The starting design is an antibody Fv modelled against a bacterial EthD domain-containing protein, where it sits across a mostly helical surface and its adjoining loops. All structures and outcomes described here are computational predictions, and none has been measured.

Target sequence: MNTSAASVVVYVTYQGTPQDRFDRDYYVAVHLPLVRKAWGSYGLLSVTALFPTPARDGTVALCQCIFRDEDAVEAALASPEASAVMADGPRYTALAPRRFRAVAL

Starting design: VH: EVQLVQSGAEVKKPGESLKISCKGSGYTFDDDFIGWVRQMPGKGLEWMGIINPGYGFIRYSPSFQGQVTISADKSITTAYLQWSSLKASDTAMYYCARHDLLKLRPFDHWGQGTLVTVSS VL: DIVMTQTPLSSPVTLGQPASISCRSSQSLSQFDFSNFLYWLQQRPGQPPRLLIYENSKLASGVPDRFSGSGAGTDFTLKISRVEAEDVGVYYCMQDLRIPPTFGGGTKVEIK

This is the structural model for those sequences.
């Protein structure tokens, strides 16, 4: 993981059960590349999918998105490309994403 | 200008193999998806599957899983649809079409179609 | 799979008169805050399909403004305000909410 001072992490989490559909292959091979294409020019540094194990109720999947700084996060979320990123969600899950920001120290 | 150019019409017999092609130009081939669509004579459209050549993602419609193979060669910006053993029921027009997920415009460009005729 | 049902199957229309095509999905095409997963294709005789309307109501490039799309949820409509000879063909609705994308059965527009 390549982090620098003042970088900002956006975690995207999906809460559900092992029975809820989450298409991991699509998420990794299609959705994450879409995110990189949409937000790379807005300061997205990396995006990583994580899948909790063992399978249980709770967090089904999460994404760690590292941005250059707070301004980069704001620009990405306000970008015209953001709608395409969000509209891709139904292709891999019906679970609503939840987001929060964090800073690495 | 985005263009999708398909290989020419084919006349085949049951049991023969076939590989038809769709060459893309005017966009970054590795970034977008090519979908394959069947149209049987006098019938509607059926989605067969999709490929993203850059990330190696392939997804088939359940109706076509195991019936065809979708592939691509990035070096010549070409997608393929392939049968190992044709049936008469494979007689149809086959289209390739591009998906631009970033612009929310699936099927925004279509190839001209490849007519496949399978008869005894 | 999401089933798309079109009516009518055939729409004979007098030149210059309106045409209306209905599309119904077996599931709502609205998910989260989005309702933009309905598309219309036009296939003129002897030609490949072309994208006509994307995201329910937006005209694709080169599509004249006599075409319009509307609807939400499970019920959608394509309208042609004044049918011209070049509008003859088959119109398909399509959902792209989930894989596989699926098409309606088509509506043939023809001049009577």
């Amino acid at each position: 993981m390549n982090t620098s001072a003042a970088s900002v992490v956006v975690y995207v989490t999906y809460q559900g059960t092992p029975q809820d559909r989450f298409d991991r292959d699509y998420y990794v091979a299609v959705h994450l590349p879409l995110v990189r294409k949409a937000w790379g020019s807005y300061g997205l540094l990396s995006v990583t999918a994580l899948f909790p194990t063992p399978a249980r109720d709770g967090t089904v999947a999460l994404c760690q998105c590292i941005f250059r700084d707070e301004d980069a996060v704001e620009a990405a979320l306000a970008s015209p490309e953001a709608s395409a990123v969000m509209a891709d969600g139904p292709r891999y899950t019906a679970l609503a994403p939840r987001r929060f920001r964090a800073v690495a120290l | 200008e985005v263009q999708l150019v398909q290989s020419g019409a084919e006349v085949k017999k049951p049991g023969e193999s076939l590989k038809i092609s769709c060459k893309g130009s005017g966009y970054t081939f590795d970034d977008d998806f090519i979908g394959w669509v069947r149209q049987m004579p006098g019938k509607g459209l059926e989605w067969m599957g999709i490929i993203n050549p850059g990330y190696g993602f392939i997804r088939y419609s359940p109706s076509f899983q195991g019936q065809v193979t979708i592939s691509a060669d990035k070096s010549i910006t070409t997608a393929y649809l392939q049968w190992s053993s044709l049936k008469a029921s494979d007689t149809a027009m086959y289209y390739c079409a591009r998906h631009d997920l970033l612009k929310l415009r699936p099927f925004d460009h279509w190839g001209q179609g490849t007519l496949v005729t399978v008869s005894s | 799979d999401i089933v798309m049902t079109q009516t009518p199957l055939s729409s004979p229309v007098t030149l210059g008169q309106p045409a209306s095509i209905s599309c119904r999905s077996s599931q709502s095409l609205s998910q989260f805050d989005f309702s933009n997963f309905l598309y219309w294709l036009q296939q003129r005789p002897g030609q490949p399909p072309r994208l006509l309307i994307y995201e329910n109501s937006k005209l694709a490039s080169g599509v004249p403004d006599r075409f319009s799309g509307s609807g939400a949820g499970t019920d959608f409509t394509l309208k042609i305000s004044r049918v011209e000879a070049e509008d003859v063909g088959v119109y398909y609705c399509m959902q792209d909410l989930r894989i596989p994308p699926t098409f309606g059965g088509g509506t043939k527009v023809e001049i009577k």

Numbering is sequential along each chain. Antibody residues are marked VH or VL, and unmarked residues belong to the target.

VH F33, VH Y55 and VH F57 cover the helical patch formed by Y26, A29, V30 and P33, while VH R59 forms a salt bridge with D23. In CDR-H3, VH L102 lies among L34, K37, A38 and E81, and VH L104 meets A84 and A87. The CDR-L1 aromatics follow the stretch from M86 to P97. In CDR-L3, VL D96 pairs with R91, and VL R98 lies near the similarly charged R21. Each step modifies the parent sequence, meaning the best design up to that point.

## Step 1: VL F34G and VL R98E

With VL F34G and VL R98E, the modelled interaction gets weaker. Glycine removes the ring that lay against M86 and A87, and nearby VL F32 loses P90, A94 and L95. The glutamate ends the like-charge pairing with R21 but only grazes P90. Lost CDR-L1 packing is the likelier cause, although the two effects are not separated.

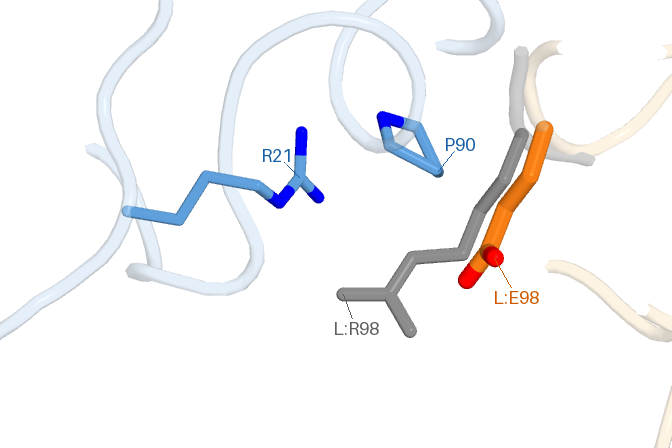
VL R98E is shown near R21 and P90, with the old side chain gray, the new one orange and target residues blue. Here and below, any dashes link polar atoms that lie close in one sampled model; a bond that most other predictions lack is treated as absent in the text.

## Step 2: VH L102W

VH L102W comes out behind in the prediction. Tryptophan keeps the leucine's partners and adds A84, and VH H99 gains a hydrogen bond to R91. However, VH L104 loses A84, and VL D96 loses its backbone hydrogen bond to R91. The bulky ring may fit only at its neighbours' expense.

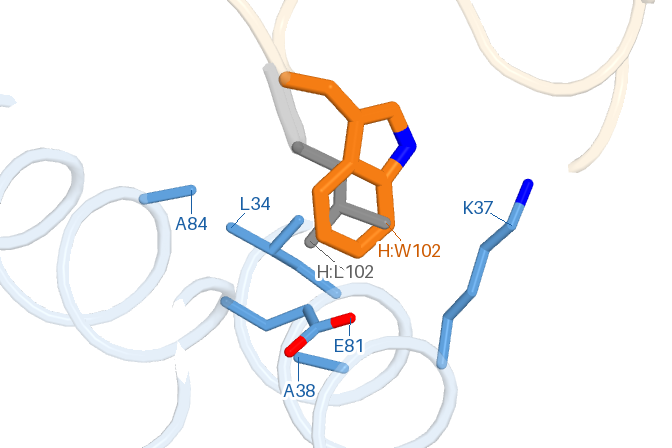
VH L102W is shown with L34, K37, A38, E81 and A84.

## Step 3: VH R59H and VL I99L

Combining VH R59H with VL I99L weakens the modelled interaction. Leucine rests against Y26 as isoleucine did, but the shorter, mostly neutral histidine gives up the salt bridge to D23. That loss probably outweighs a new contact between VL F34 and S83.

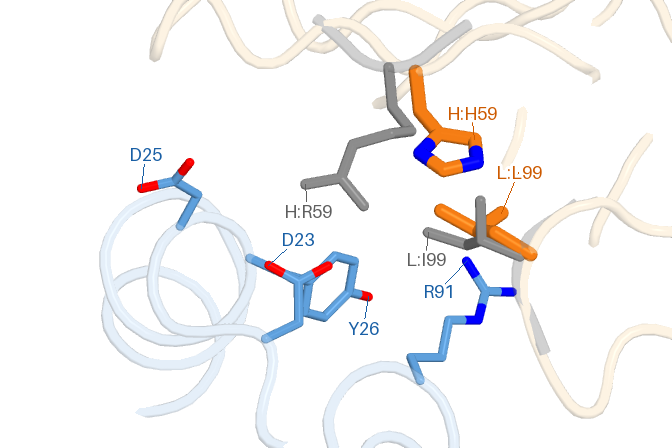
VL I99L and VH R59H are shown with D23, D25, Y26 and R91.

## Step 4: VL F37Y and VL I99F

The variant with VL F37Y and VL I99F comes out ahead in the prediction and becomes the parent sequence. Tyrosine retains the ring contacts with A87 and P90 and adds a hydrogen bond to the A87 backbone. The new phenylalanine reaches R91 as well as Y26, and VH F33 also gains Y26. VL F34 loses A87, and VL D96 loses its backbone hydrogen bond to R91. Both substitutions extend existing contacts, so either or both could account for the gain.

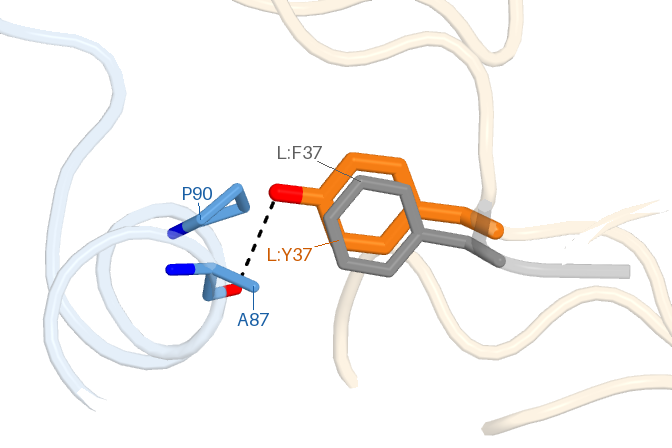
VL F37Y is shown with A87 and P90.

## Step 5: VH F33T and VH Y55F

VH F33T together with VH Y55F makes the modelled interaction much weaker. In the parent sequence, VH F33 covers Y26 and V30, and VH Y55 covers A29 and P33. The variant cannot be placed reliably on the target, so its contacts offer no explanation. Removing the VH F33 ring is a plausible cause, but the missing tyrosine hydroxyl may also matter.

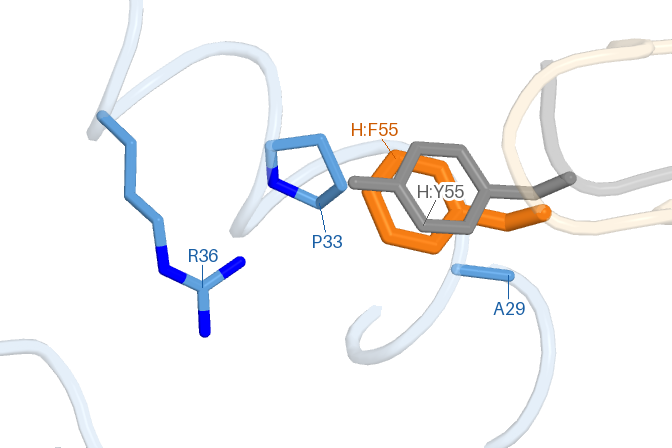
VH Y55F is shown with A29, P33 and R36.

## Step 6: VH N52F

With VH N52F, the modelled interaction gets stronger, and the substitution is carried forward. Asparagine made no lasting contact, whereas phenylalanine lies against A29, V30 and P33, a nonpolar patch that appears well suited to a broad ring. Elsewhere, VH F33 reaches R91, VH H99 hydrogen-bonds to it, and VL F34 regains A87, while VH L104 loses S83.

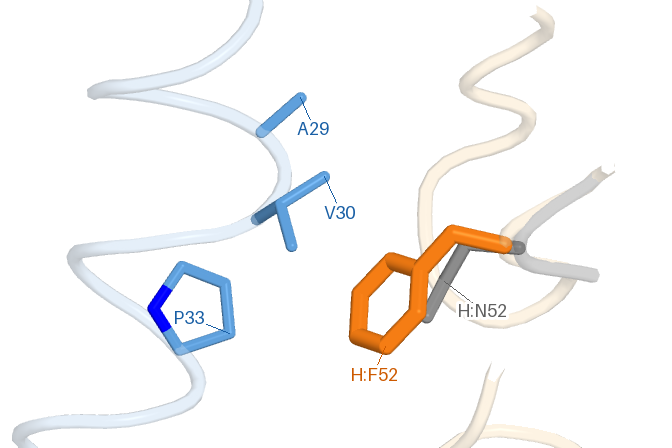
VH N52F is shown with A29, V30 and P33.

## Step 7: VL S35I and VL R98Q

The pair VL S35I and VL R98Q falls behind the new parent sequence in the prediction. Isoleucine brushes A87 where serine had no stable contact, and VL F34 loses its hold on that residue. Glutamine keeps only the arginine's faint contact with P90. The isoleucine may disturb CDR-L1, though this step does not isolate it.

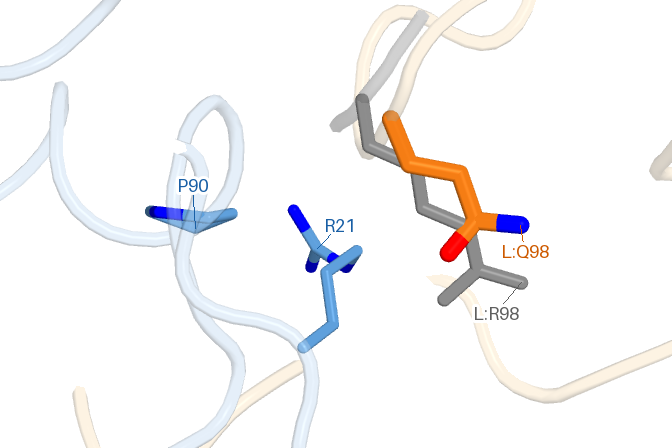
VL R98Q is shown with R21 and P90.

## Step 8: VH F52V and VL L97Q

Introducing VH F52V and VL L97Q leaves the design far behind in the prediction. Valine only skims V30 where the ring covered A29, V30 and P33, while glutamine preserves the contact with P90. The surrounding VH aromatics also lose contacts, and gains such as a salt bridge from VH D32 to K37 do not compensate. The pattern points to the missing ring as the main cost.

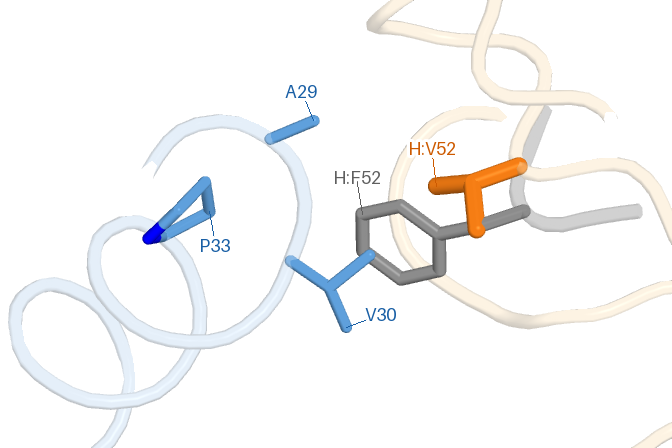
VH F52V is shown with A29, V30 and P33.

## Step 9: VH L102Y

The modelled interaction gets much weaker with VH L102Y. Tyrosine keeps K37, A38 and E81 and adds a hydrogen bond to E81, but it loses L34, and VH F33 loses R91. An added polar bond seemingly cannot replace the compact nonpolar fit of leucine.

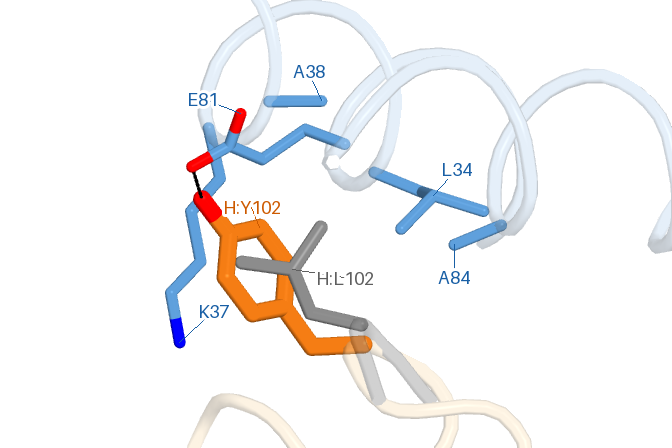
VH L102Y is shown with L34, K37, A38, E81 and A84.

## Step 10: VL S35I and VL P101F

VL S35I with VL P101F comes out about level in the prediction, and the parent sequence is retained. Neither original residue engaged the target steadily, and now isoleucine meets A87 and phenylalanine meets R91. VL D96 recovers its backbone hydrogen bond to R91, but VH F33 and VH H99 lose that arginine, and VL F32 loses A94. The gains and losses appear to cancel.

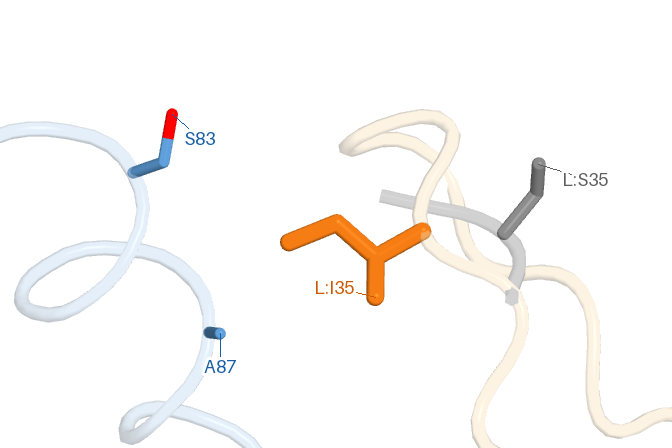
VL S35I is shown with S83 and A87.

## Step 11: VH L104W and VL F32W

Together, VH L104W and VL F32W weaken the modelled interaction. VL W32 adds G89 and P97 to the contacts with A94, L95 and A96. VH W104 keeps A87 but loses A84, and VL F34 loses A87. Crowding near these alanines may be responsible, but neither tryptophan is tested alone.

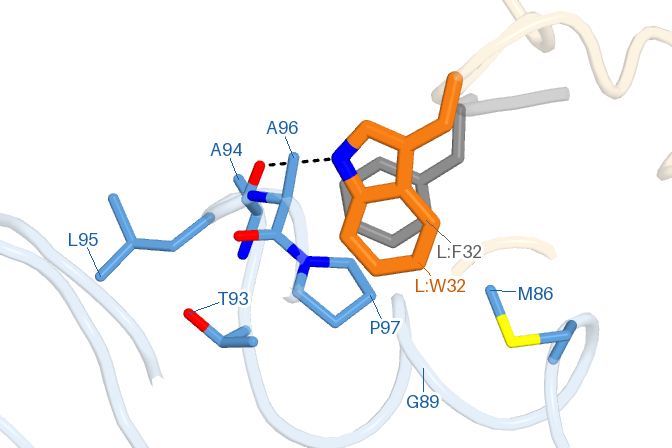
VL F32W is shown with G89, A94, L95, A96 and P97.

## Step 12: VL F32T and VL D96S

The design bearing VL F32T and VL D96S comes out behind in the prediction. Threonine no longer reaches A94, L95 or A96, and serine exchanges the salt bridge with R91 for hydrogen bonds. VH F33 and VH H99 lose R91 and VH L104 loses A87, although VL R98 settles against R21. The lost ring and the lost charge could both contribute.

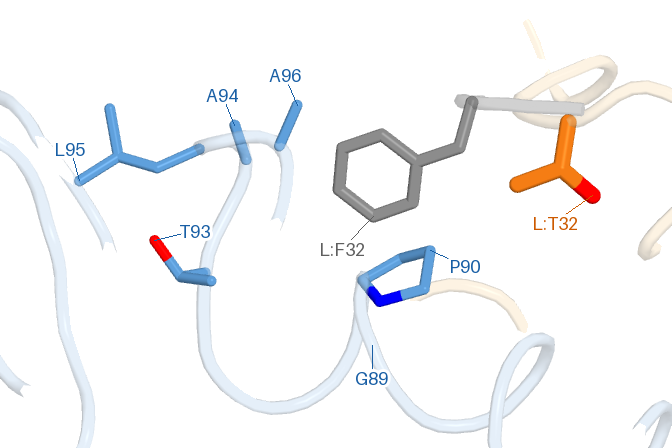
VL F32T is shown with P90, A94, L95 and A96.

## Step 13: VL R98Q

On its own, VL R98Q leaves the modelled interaction essentially unchanged and is not adopted. Like arginine, glutamine makes only glancing contact with R21 and P90, so the positive charge seems unimportant. This suggests that the setback in step 7 involves VL S35I, alone or through the combination.

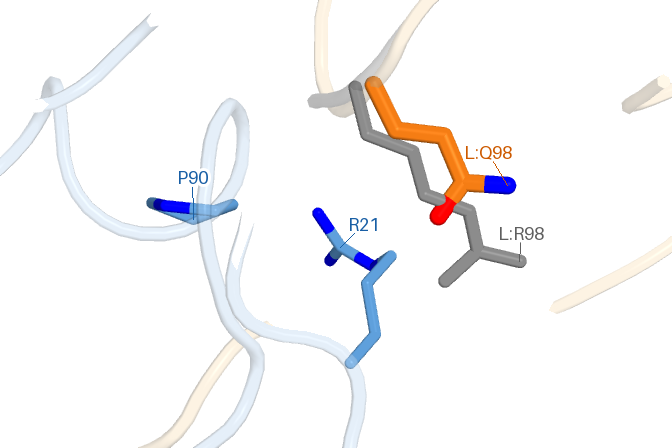
VL R98Q is shown beside R21 and P90.

## Step 14: VL Y37N

VL Y37N ends far behind in the prediction. Asparagine loses both the hydrogen bond to the A87 backbone and the ring contacts with A87 and P90, and VH F33 loses R91. Polarity alone appears insufficient without a ring to span the gap.

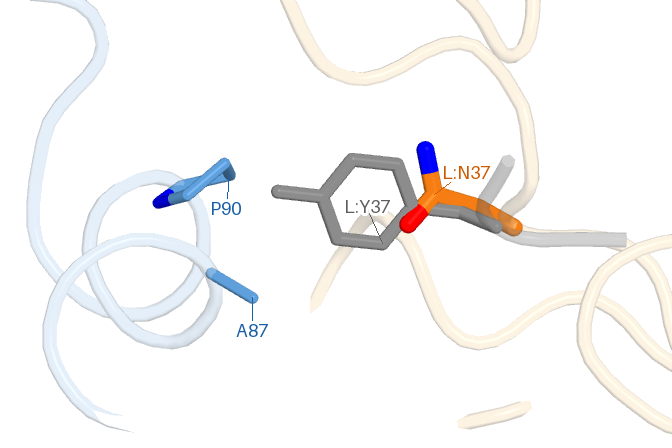
VL Y37N is shown with A87 and P90.

## Step 15: VH L102Y and VL F34L

When VH L102Y is paired with VL F34L, the modelled interaction gets much weaker. Tyrosine again trades L34 for a hydrogen bond to E81, and VH F33 again loses R91. VL L34 contacts M86 where phenylalanine contacted A87. Because VH L102Y alone causes a large predicted loss, the effect of VL F34L remains unclear.

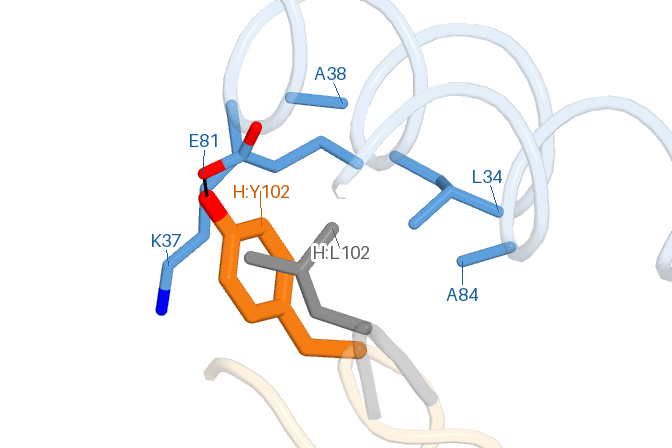
VH L102Y is shown among L34, K37, A38, E81 and A84.

## The final design

The best design is the one from step 6, which carries VH N52F, VL F37Y and VL I99F. It comes out far ahead of the starting design in the prediction, and its interface is modelled with confidence.

Final design: VH: EVQLVQSGAEVKKPGESLKISCKGSGYTFDDDFIGWVRQMPGKGLEWMGIIFPGYGFIRYSPSFQGQVTISADKSITTAYLQWSSLKASDTAMYYCARHDLLKLRPFDHWGQGTLVTVSS VL: DIVMTQTPLSSPVTLGQPASISCRSSQSLSQFDFSNYLYWLQQRPGQPPRLLIYENSKLASGVPDRFSGSGAGTDFTLKISRVEAEDVGVYYCMQDLRFPPTFGGGTKVEIK

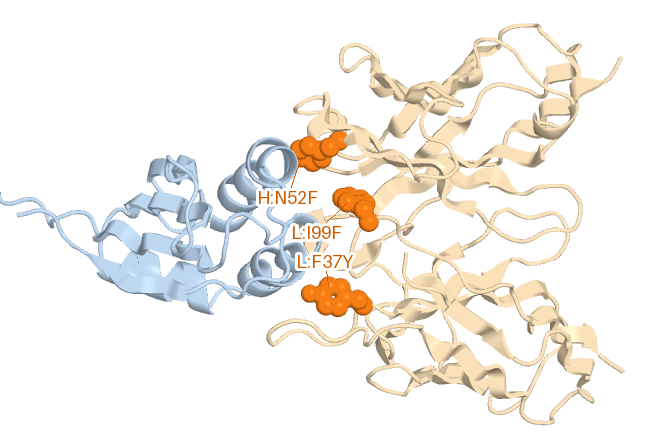
The final complex is shown with the target pale blue, the binder pale orange and the side chains that differ from the start as orange spheres.

## What the target wants from a binder

The predictions favor aromatic cover over the helix from Y26 to P33, supplied by VH F33, VH F52, VH Y55 and VH F57, with the clearest evidence for VH F52. They favor compact leucines at VH 102, against L34 and A38, and less certainly at VH 104, against A84 and A87. In CDR-L1, the preferred arrangement has phenylalanines at VL 32 and VL 34 and a tyrosine at VL 37 that reaches the A87 backbone.

The favored design also keeps salt bridges from VH R59 to D23 and from VL D96 to R91, with VH F33, VH H99 and VL F99 gathered around R91. VL 98 is peripheral and tolerates glutamine. The predictions argue against large aromatics at VH 102, against replacing interface rings with small side chains and, on the evidence of paired substitutions, against removing those salt bridges. Added contacts appear to help only when they largely preserve the surrounding fit.